Student: The target is an SCP2 sterol-binding domain-containing protein from Aquidulcibacter sp.: MAYRRNTIASVPFASLEWGKALMERLNLNTAYARLAATWQGAVLFQDTETCRFLWLDIYEGKCRDVAAWTSTGDPATRDAPFVFRARTAVWRRLCEGTLHPTTALATRQLKVTGNMLQVMRYAQATVAMVKSAQEVSTSWT

The starting binder is this nanobody: QVQLVETGGGLVQPGGSLRLSCTASGFADLYDFYTWYRQAPGKQRELVAVIDTLTDKANYTDSVRGRFTISRDNTKNMVYLQMNSLKPEDTAVYYCNVFPNTSWGQGTQVTVSS

Here is the predicted structure of the unmutated complex.
């Protein structure tokens, strides 16, 4: 019997599976590789409502590793000079393309711990990363 | 739209000081981050300083840290860049802005020469 269609299963936002899917997309994103070519340092993403953390090892335009966990405690348990924090709805709007990343930063919907001058310097790399995130089939809970 | 007017540039000797002023009009009070950039001839515009208007915390590029100070007044319509211990490599057109606005004013020329 013919299938109606095959679909790729969605994965929970900021899960390890989600992070690995993002890493694959990001490492194929040539615009990101160019825009982030001089960036060295891990980044940590936090959903403040689900208590999910996604850690990305970002080095010179590549994502080399990911880790994911949930915690109600202090997010500083893993070295990341930059922490990006937001509520679930904000992460969803970024991933769905209804909120631009630079607007989210400028209005503090996406909150940053770390050197904001450095974040601003790489704002277009952030836009490119979000475009890769928009390619991941995501479930929201 | 946001309009940005930079003033206070001029010619100064090495080791001198200048204070740049920026008048931001329009919806500038909606923005949380005021910035100074500079552009030397033949170079790309570079971010020099940022101030967070909610916390008053500032960050600087390494080449100006300790010599330049970004500040704002209580009305939030004026932003300043105090530039001390000026060097010839600080010669550039200086621009203020609010993140993430992409429109620029005419800038103000700073020239440091002996």
């Amino acid at each position: 019997m013919a299938y109606r269609r095959n679909t790729i299963a969605s994965v929970p936002f900021a899960s390890l599976e989600w992070g690995k899917a993002l890493m694959e997309r990001l490492n194929l994103n040539t615009a990101y590789a160019r825009l982030a070519a001089t960036w060295q340092g891990a980044v940590l993403f936090q959903d403040t409502e689900t208590c999910r953390f996604l850690w990305l090892d970002i080095y010179e335009g590549k994502c080399r590793d990911v880790a994911a966990w949930t915690s109600t405690g202090d997010p500083a348990t893993r070295d990341a000079p930059f922490v990006f924090r937001a509520r679930t709805a904000v992460w969803r709007r970024l991933c769905e393309g209804t909120l631009h990343p630079t607007t989210a930063l400028a209005t503090r919907q996406l909150k940053v711990t770390g050197n904001m001058l450095q974040v601003m310097r790489y704002a277009q790399a952030t836009v490119a990363m979000v475009k890769s995130a928009q390619e991941v089939s995501t479930s929201w809970t | 739209q946001v309009q940005l007017v930079e003033t206070g540039g001029g010619l100064v000797q090495p080791g001198g000081s200048l204070r740049l002023s920026c008048t931001a009009s329009g919806f500038a009070d909606l923005y949380d981050f005021y910035t100074w950039y500079r552009q030397a001839p033949g170079k790309q515009r570079e971010l020099v300083a940022v101030i967070d208007t909610l916390t008053d915390k500032a960050n600087y590029t390494d080449s100006v840290r300790g010599r330049f100070t970004i500040s704002r007044d209580n009305t939030k319509n004026m932003v300043y860049l105090q530039m001390n211990s000026l060097k010839p490599e600080d010669t550039a057109v200086y621009y203020c802005n609010v993140f993430p606005n992409t429109s620029w004013g005419q800038g103000t020329q700073v020239t440091v020469s002996s």

Where do they meet?

Tutor: At a largely helical site. Numbering each chain sequentially, binder Phe33, Leu47, Val50, Phe99 and Pro100 cover a patch including target Thr102, Ala106, Met116, Leu117 and Met120. In a target loop, Arg108 forms salt bridges with binder Asp32 and Asp52 and rests against binder Leu54. All structures and binding effects here are computed, not measured.

Student: The first candidate changes binder aspartate 32 to glycine and asparagine 59 to histidine. Is predicted binding increased, decreased or unchanged?

Tutor: Increased. Position 32 trades its salt bridge with target Arg108 for a backbone hydrogen bond, while His59 settles against target Asn115, previously only grazed. Either mutation could be responsible. This becomes the parent, the design that further mutations build on.

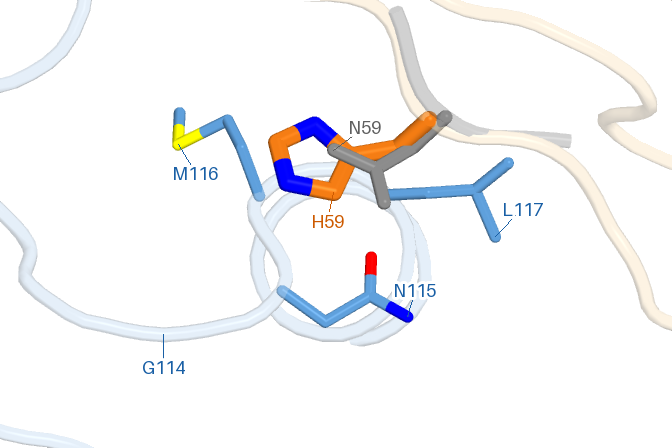
Asparagine 59 to histidine near target Asn115, with the old side chain gray, the new orange and target residues blue. The close-ups each come from a single predicted structure, whose polar contacts are dashed; the discussion ignores those that don't recur across predictions.

Student: After leucine 54 to methionine, histidine 59 to phenylalanine and phenylalanine 99 to alanine, how well does it bind?

Tutor: Less well, the prediction suggests. Positions 54 and 59 still pack, but Ala99 hardly reaches the surface its ring covered, including target Ala106 and Met120. That lost hydrophobic contact is the likely cost.

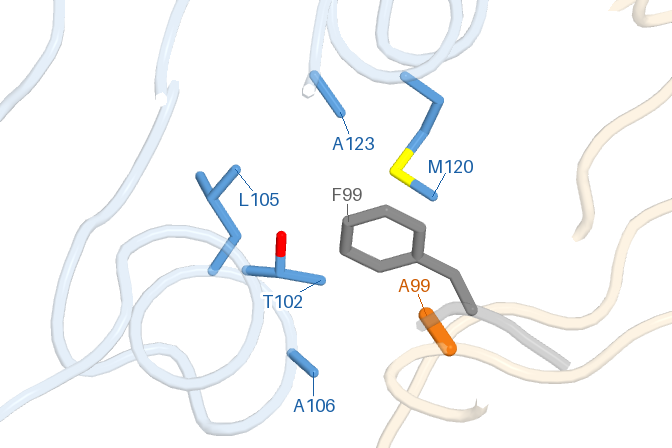
Phenylalanine 99 to alanine beside target Thr102, Ala106 and Met120.

Student: Is glycine 32 to aspartate, with leucine 54 to arginine and histidine 59 to asparagine, a downgrade from the parent?

Tutor: Yes, a predicted downgrade. It undoes both retained mutations, restoring Asp32's salt bridge. Arg54 also loses leucine's packing against target Arg108, perhaps because the positive charges repel.

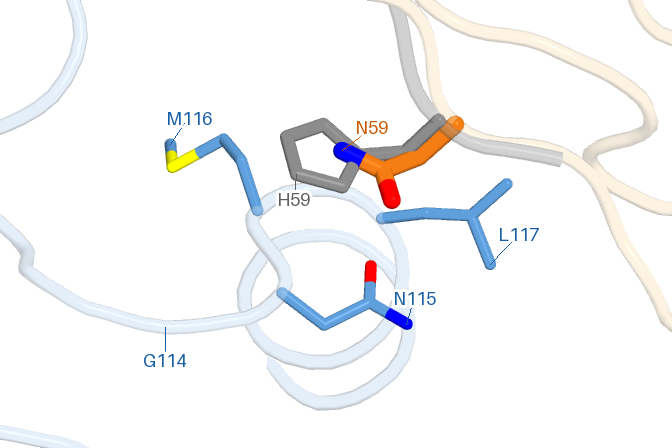
Histidine 59 to asparagine near target Asn115 and Leu117.

Student: How would you classify tyrosine 31 to glycine, threonine 53 to histidine and leucine 54 to aspartate?

Tutor: Predicted binding is essentially unchanged, so the parent stays. Asp54 gains a salt bridge to target Arg108, while positions 31 and 53 lose hydrogen bonds to it. These effects may cancel.

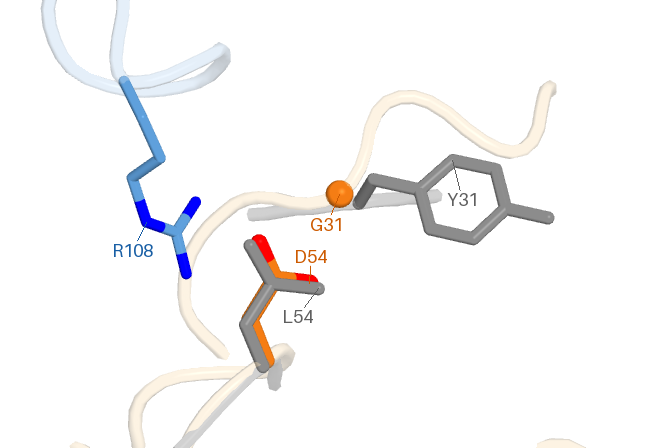
Tyrosine 31 to glycine and leucine 54 to aspartate around target Arg108.

Student: How does it bind after phenylalanine 33 to valine, aspartate 52 to glutamate and leucine 54 to tyrosine?

Tutor: Far less well, by prediction. No reliable arrangement emerges, so the new contacts are unknown. The parent's ring at 33 and salt bridge at 52 are both plausible losses.

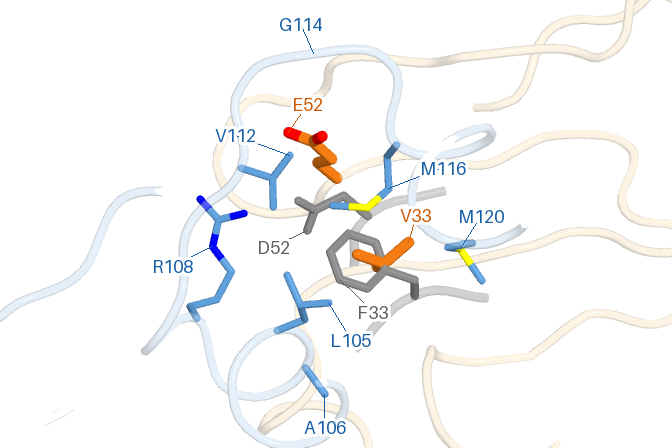
Phenylalanine 33 to valine and aspartate 52 to glutamate near target Arg108 and Met116.

Student: Are alanine 28 to proline, glycine 32 to aspartate and aspartate 52 to asparagine a step down?

Tutor: Yes, a large predicted one. Neutral Asn52 loses the salt bridge to target Arg108, and Asp32 packs there without replacing it. Position 28 has no lasting contact either way, so the charge at 52 may matter most.

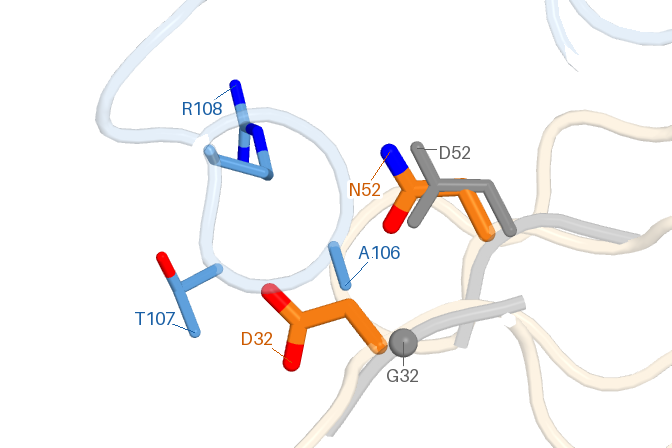
Glycine 32 to aspartate and aspartate 52 to asparagine near target Ala106 and Arg108.

Student: Which way does binding move with tyrosine 31 to aspartate and phenylalanine 99 to isoleucine?

Tutor: It is predicted to fall sharply. Position 31 loses its backbone hydrogen bond to target Arg108. Ile99 keeps target Thr102 and Met120 but loses Leu105, Ala106 and Ala123, suggesting that a branched chain cannot match the ring's reach.

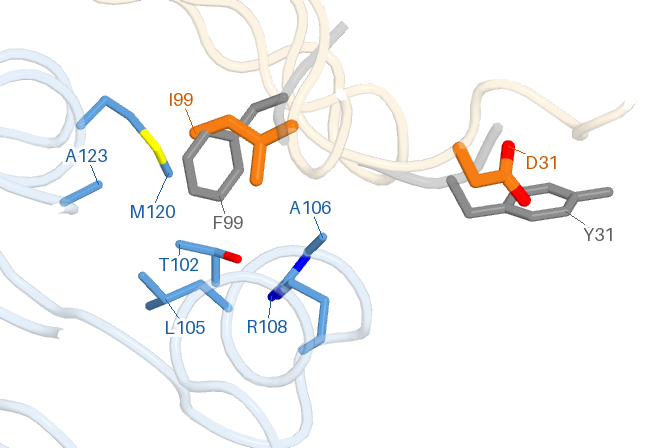
Phenylalanine 99 to isoleucine and tyrosine 31 to aspartate near target Ala106, Arg108 and Met120.

Student: After leucine 30 to arginine and leucine 54 to glutamate, how well does it bind?

Tutor: Better, in the prediction, making this the new parent. Glu54 keeps the packing against target Arg108 and adds a salt bridge. Arg30 merely brushes target Thr107, so glutamate seems the likelier contributor, though neither mutation is isolated.

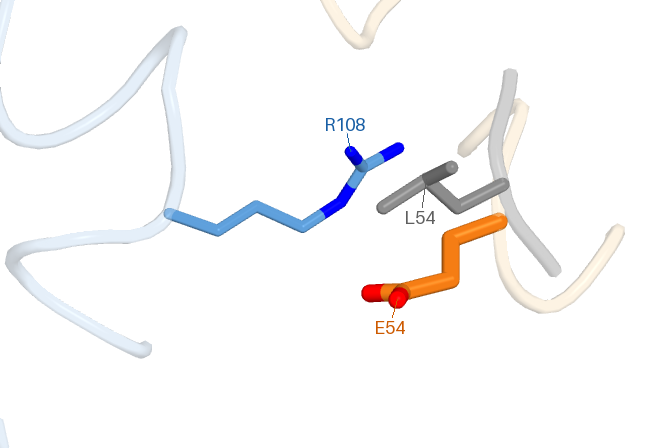
Leucine 54 to glutamate beside target Arg108.

Student: Should arginine 30 to leucine with phenylalanine 99 to tyrosine count as a downgrade?

Tutor: Yes, a steep predicted downgrade. Leu30 loses a faint contact, and Tyr99 loses target Ala123 while keeping the ring's other partners. Such small differences don't explain the drop.

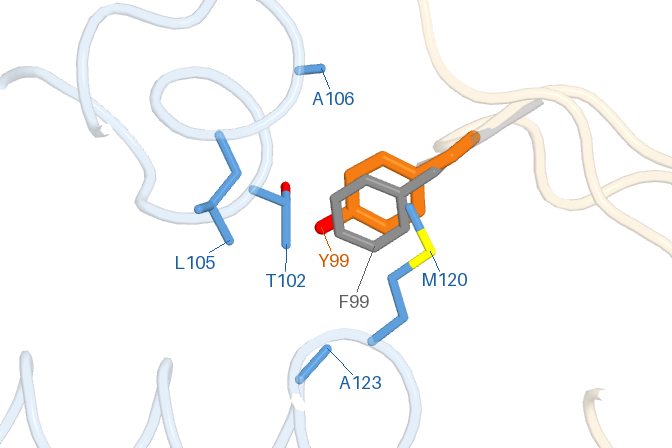
Phenylalanine 99 to tyrosine near target Thr102, Met120 and Ala123.

Student: Do phenylalanine 33 to tyrosine and valine 50 to tyrosine raise binding, lower it or leave it alone?

Tutor: They greatly lower predicted binding. Both rings add methionine contacts, but the binder loses hydrogen bonds to target Arg108 and Arg121, and packing against target Asn115. Extra bulk at 50 may displace its neighbours.

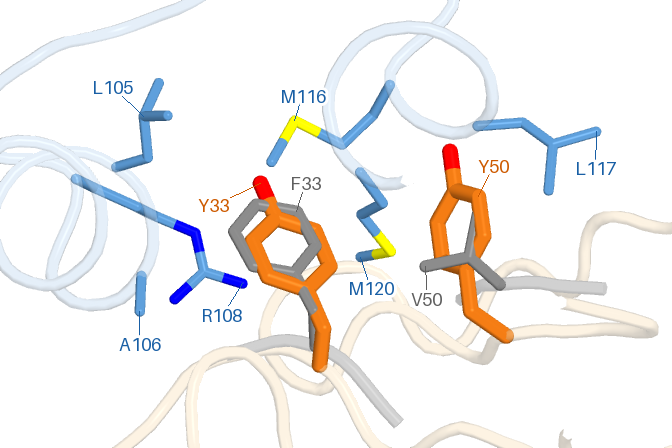
Phenylalanine 33 and valine 50 to tyrosine near target Met116, Leu117 and Met120.

Student: How does it fare with valine 50 to arginine and threonine 53 to tyrosine?

Tutor: It is expected to bind far less well. The binder docks differently, with Arg50 against target Phe53 instead of Leu117 and Met120, and binder position 53 loses its hydrogen bond to target Arg108. The original hydrophobic patch probably accommodates a charge poorly.

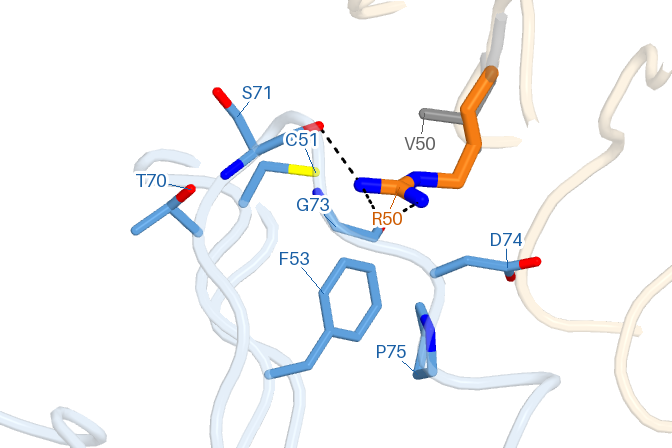
Valine 50 to arginine near target Phe53, Ser71 and Gly73, with the old binder laid onto the new pose.

Student: Is it a downgrade to change phenylalanine 33 to leucine, valine 50 to leucine and phenylalanine 99 to alanine?

Tutor: Yes, a severe one in the model, with no dependable placement to inspect. Removing both rings that lay against target Ala106 is a possible cause.

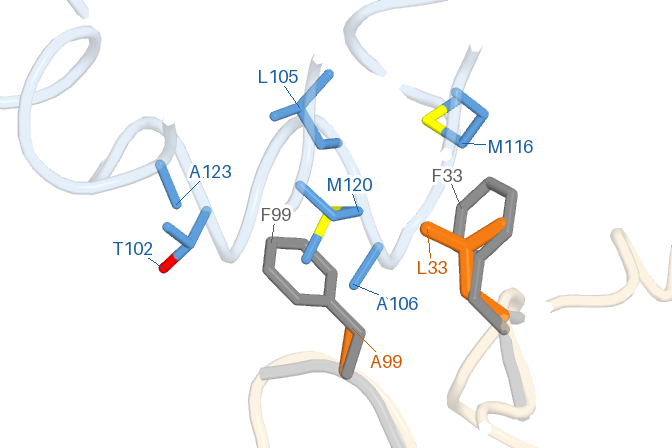
Phenylalanine 99 to alanine and phenylalanine 33 to leucine near target Ala106, Met116 and Met120.

Student: Classify aspartate 52 to serine with proline 100 to glutamine.

Tutor: Predicted binding is greatly decreased. Gln100 keeps proline's partners and adds a hydrogen bond to target Thr102, but Ser52 lets go of target Arg108. Again, suspicion falls on the missing salt bridge.

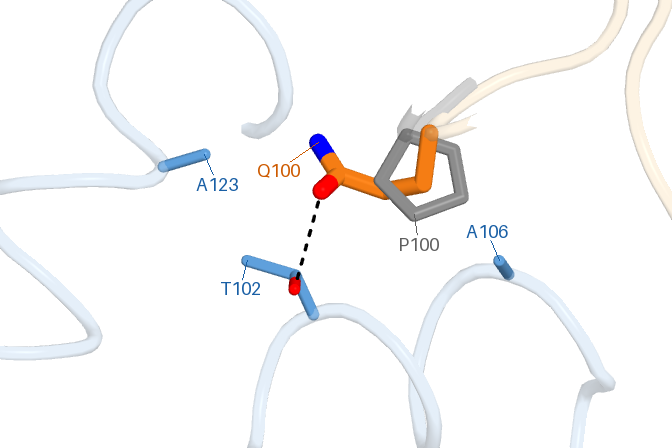
Proline 100 to glutamine beside target Thr102 and Ala106.

Student: After glycine 32 to threonine, phenylalanine 33 to glutamine and glutamate 54 to alanine, how well does it bind?

Tutor: Much less well, by prediction, and its position is too uncertain to assign contacts. Losing a hydrophobic ring and an acid paired with target Arg108 could each hurt.

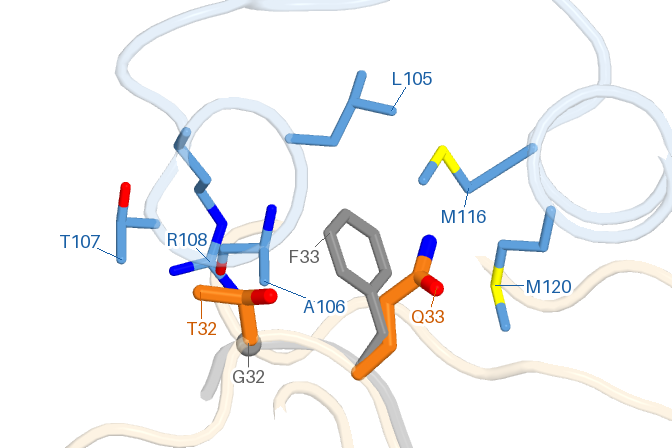
Phenylalanine 33 to glutamine and glycine 32 to threonine, laid onto the parent's pose near target Ala106 and Arg108.

Student: Would tyrosine 31 to phenylalanine, phenylalanine 33 to isoleucine and glutamate 54 to aspartate be a step down?

Tutor: Yes, a predicted step down. Phe31, like tyrosine, scarcely makes contact. Ile33 exchanges target Ala106 for Met120, and the shorter Asp54 keeps its salt bridge to target Arg108 but loses the packing. Shape may matter alongside charge.

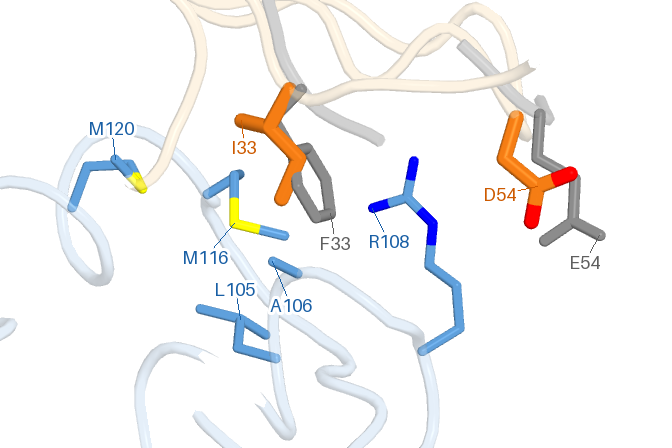
Phenylalanine 33 to isoleucine and glutamate 54 to aspartate near target Arg108, Met116 and Met120.

Student: What is the effect of glycine 32 to aspartate and glutamate 54 to leucine?

Tutor: A large predicted decrease. One salt bridge to target Arg108 moves from position 54 to 32, and glycine's backbone hydrogen bonds to target Ala106 and Arg108 disappear. Where the acid sits seems important.

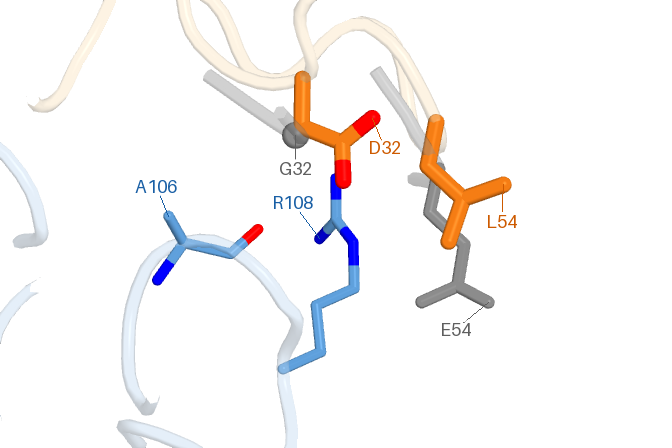
Glycine 32 to aspartate and glutamate 54 to leucine beside target Ala106 and Arg108.

Student: How well does it bind after glycine 32 to threonine, phenylalanine 33 to tyrosine and phenylalanine 99 to tyrosine?

Tutor: Better, the model predicts, so all three are kept. Thr32 hydrogen-bonds to target Ala106 and Arg108, as glycine did, and also packs against both. Tyr33 shifts from target Ala106 to Met120, while Tyr99 gains target Leu105 and Met116 and loses Ala123. Each mutation also appears in a much poorer candidate, so context evidently matters.

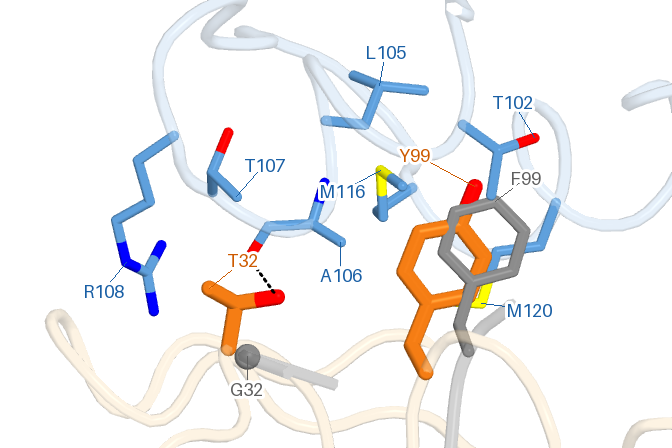
Phenylalanine 99 to tyrosine and glycine 32 to threonine near target Leu105, Ala106, Arg108 and Met116.

Student: Which design is best overall?

Tutor: That last candidate, predicted to bind far better than the start: QVQLVETGGGLVQPGGSLRLSCTASGFADRYTYYTWYRQAPGKQRELVAVIDTETDKAHYTDSVRGRFTISRDNTKNMVYLQMNSLKPEDTAVYYCNVYPNTSWGQGTQVTVSS

It carries Arg30, Thr32, Tyr33, Glu54, His59 and Tyr99.

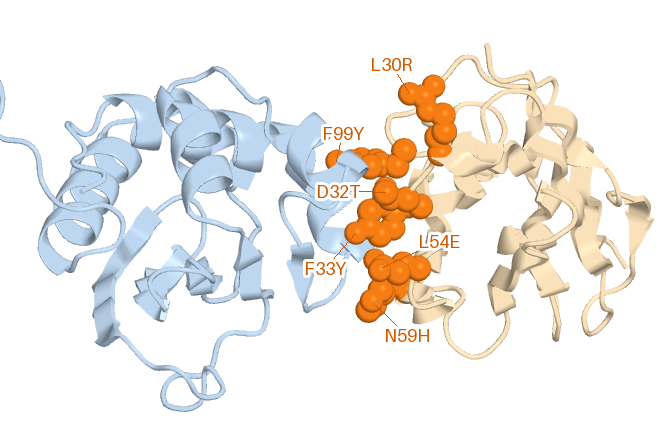
The final complex, target pale blue and binder pale orange, with side chains that differ from the start as orange spheres.

Student: So what does this target want from a binder?

Tutor: The predictions favor surrounding target Arg108 with acids and hydrogen-bond partners: binder Asp52, Glu54 and Thr53, with threonine or glycine at 32. For the hydrophobic patch around target Ala106, Met116, Leu117 and Met120, they favor aromatic rings at binder 33 and 99 and a compact valine at 50, flanked by Leu47 and Pro100. Binder His59 adds contact with target Gly114 and Asn115.

They disfavor neutral replacements at 52, nonaromatic residues at 33 or 99, bulky or charged ones at 50, and aspartate at 32. Because the mutations come in groups, each preference is an inference, best judged together with its neighbours.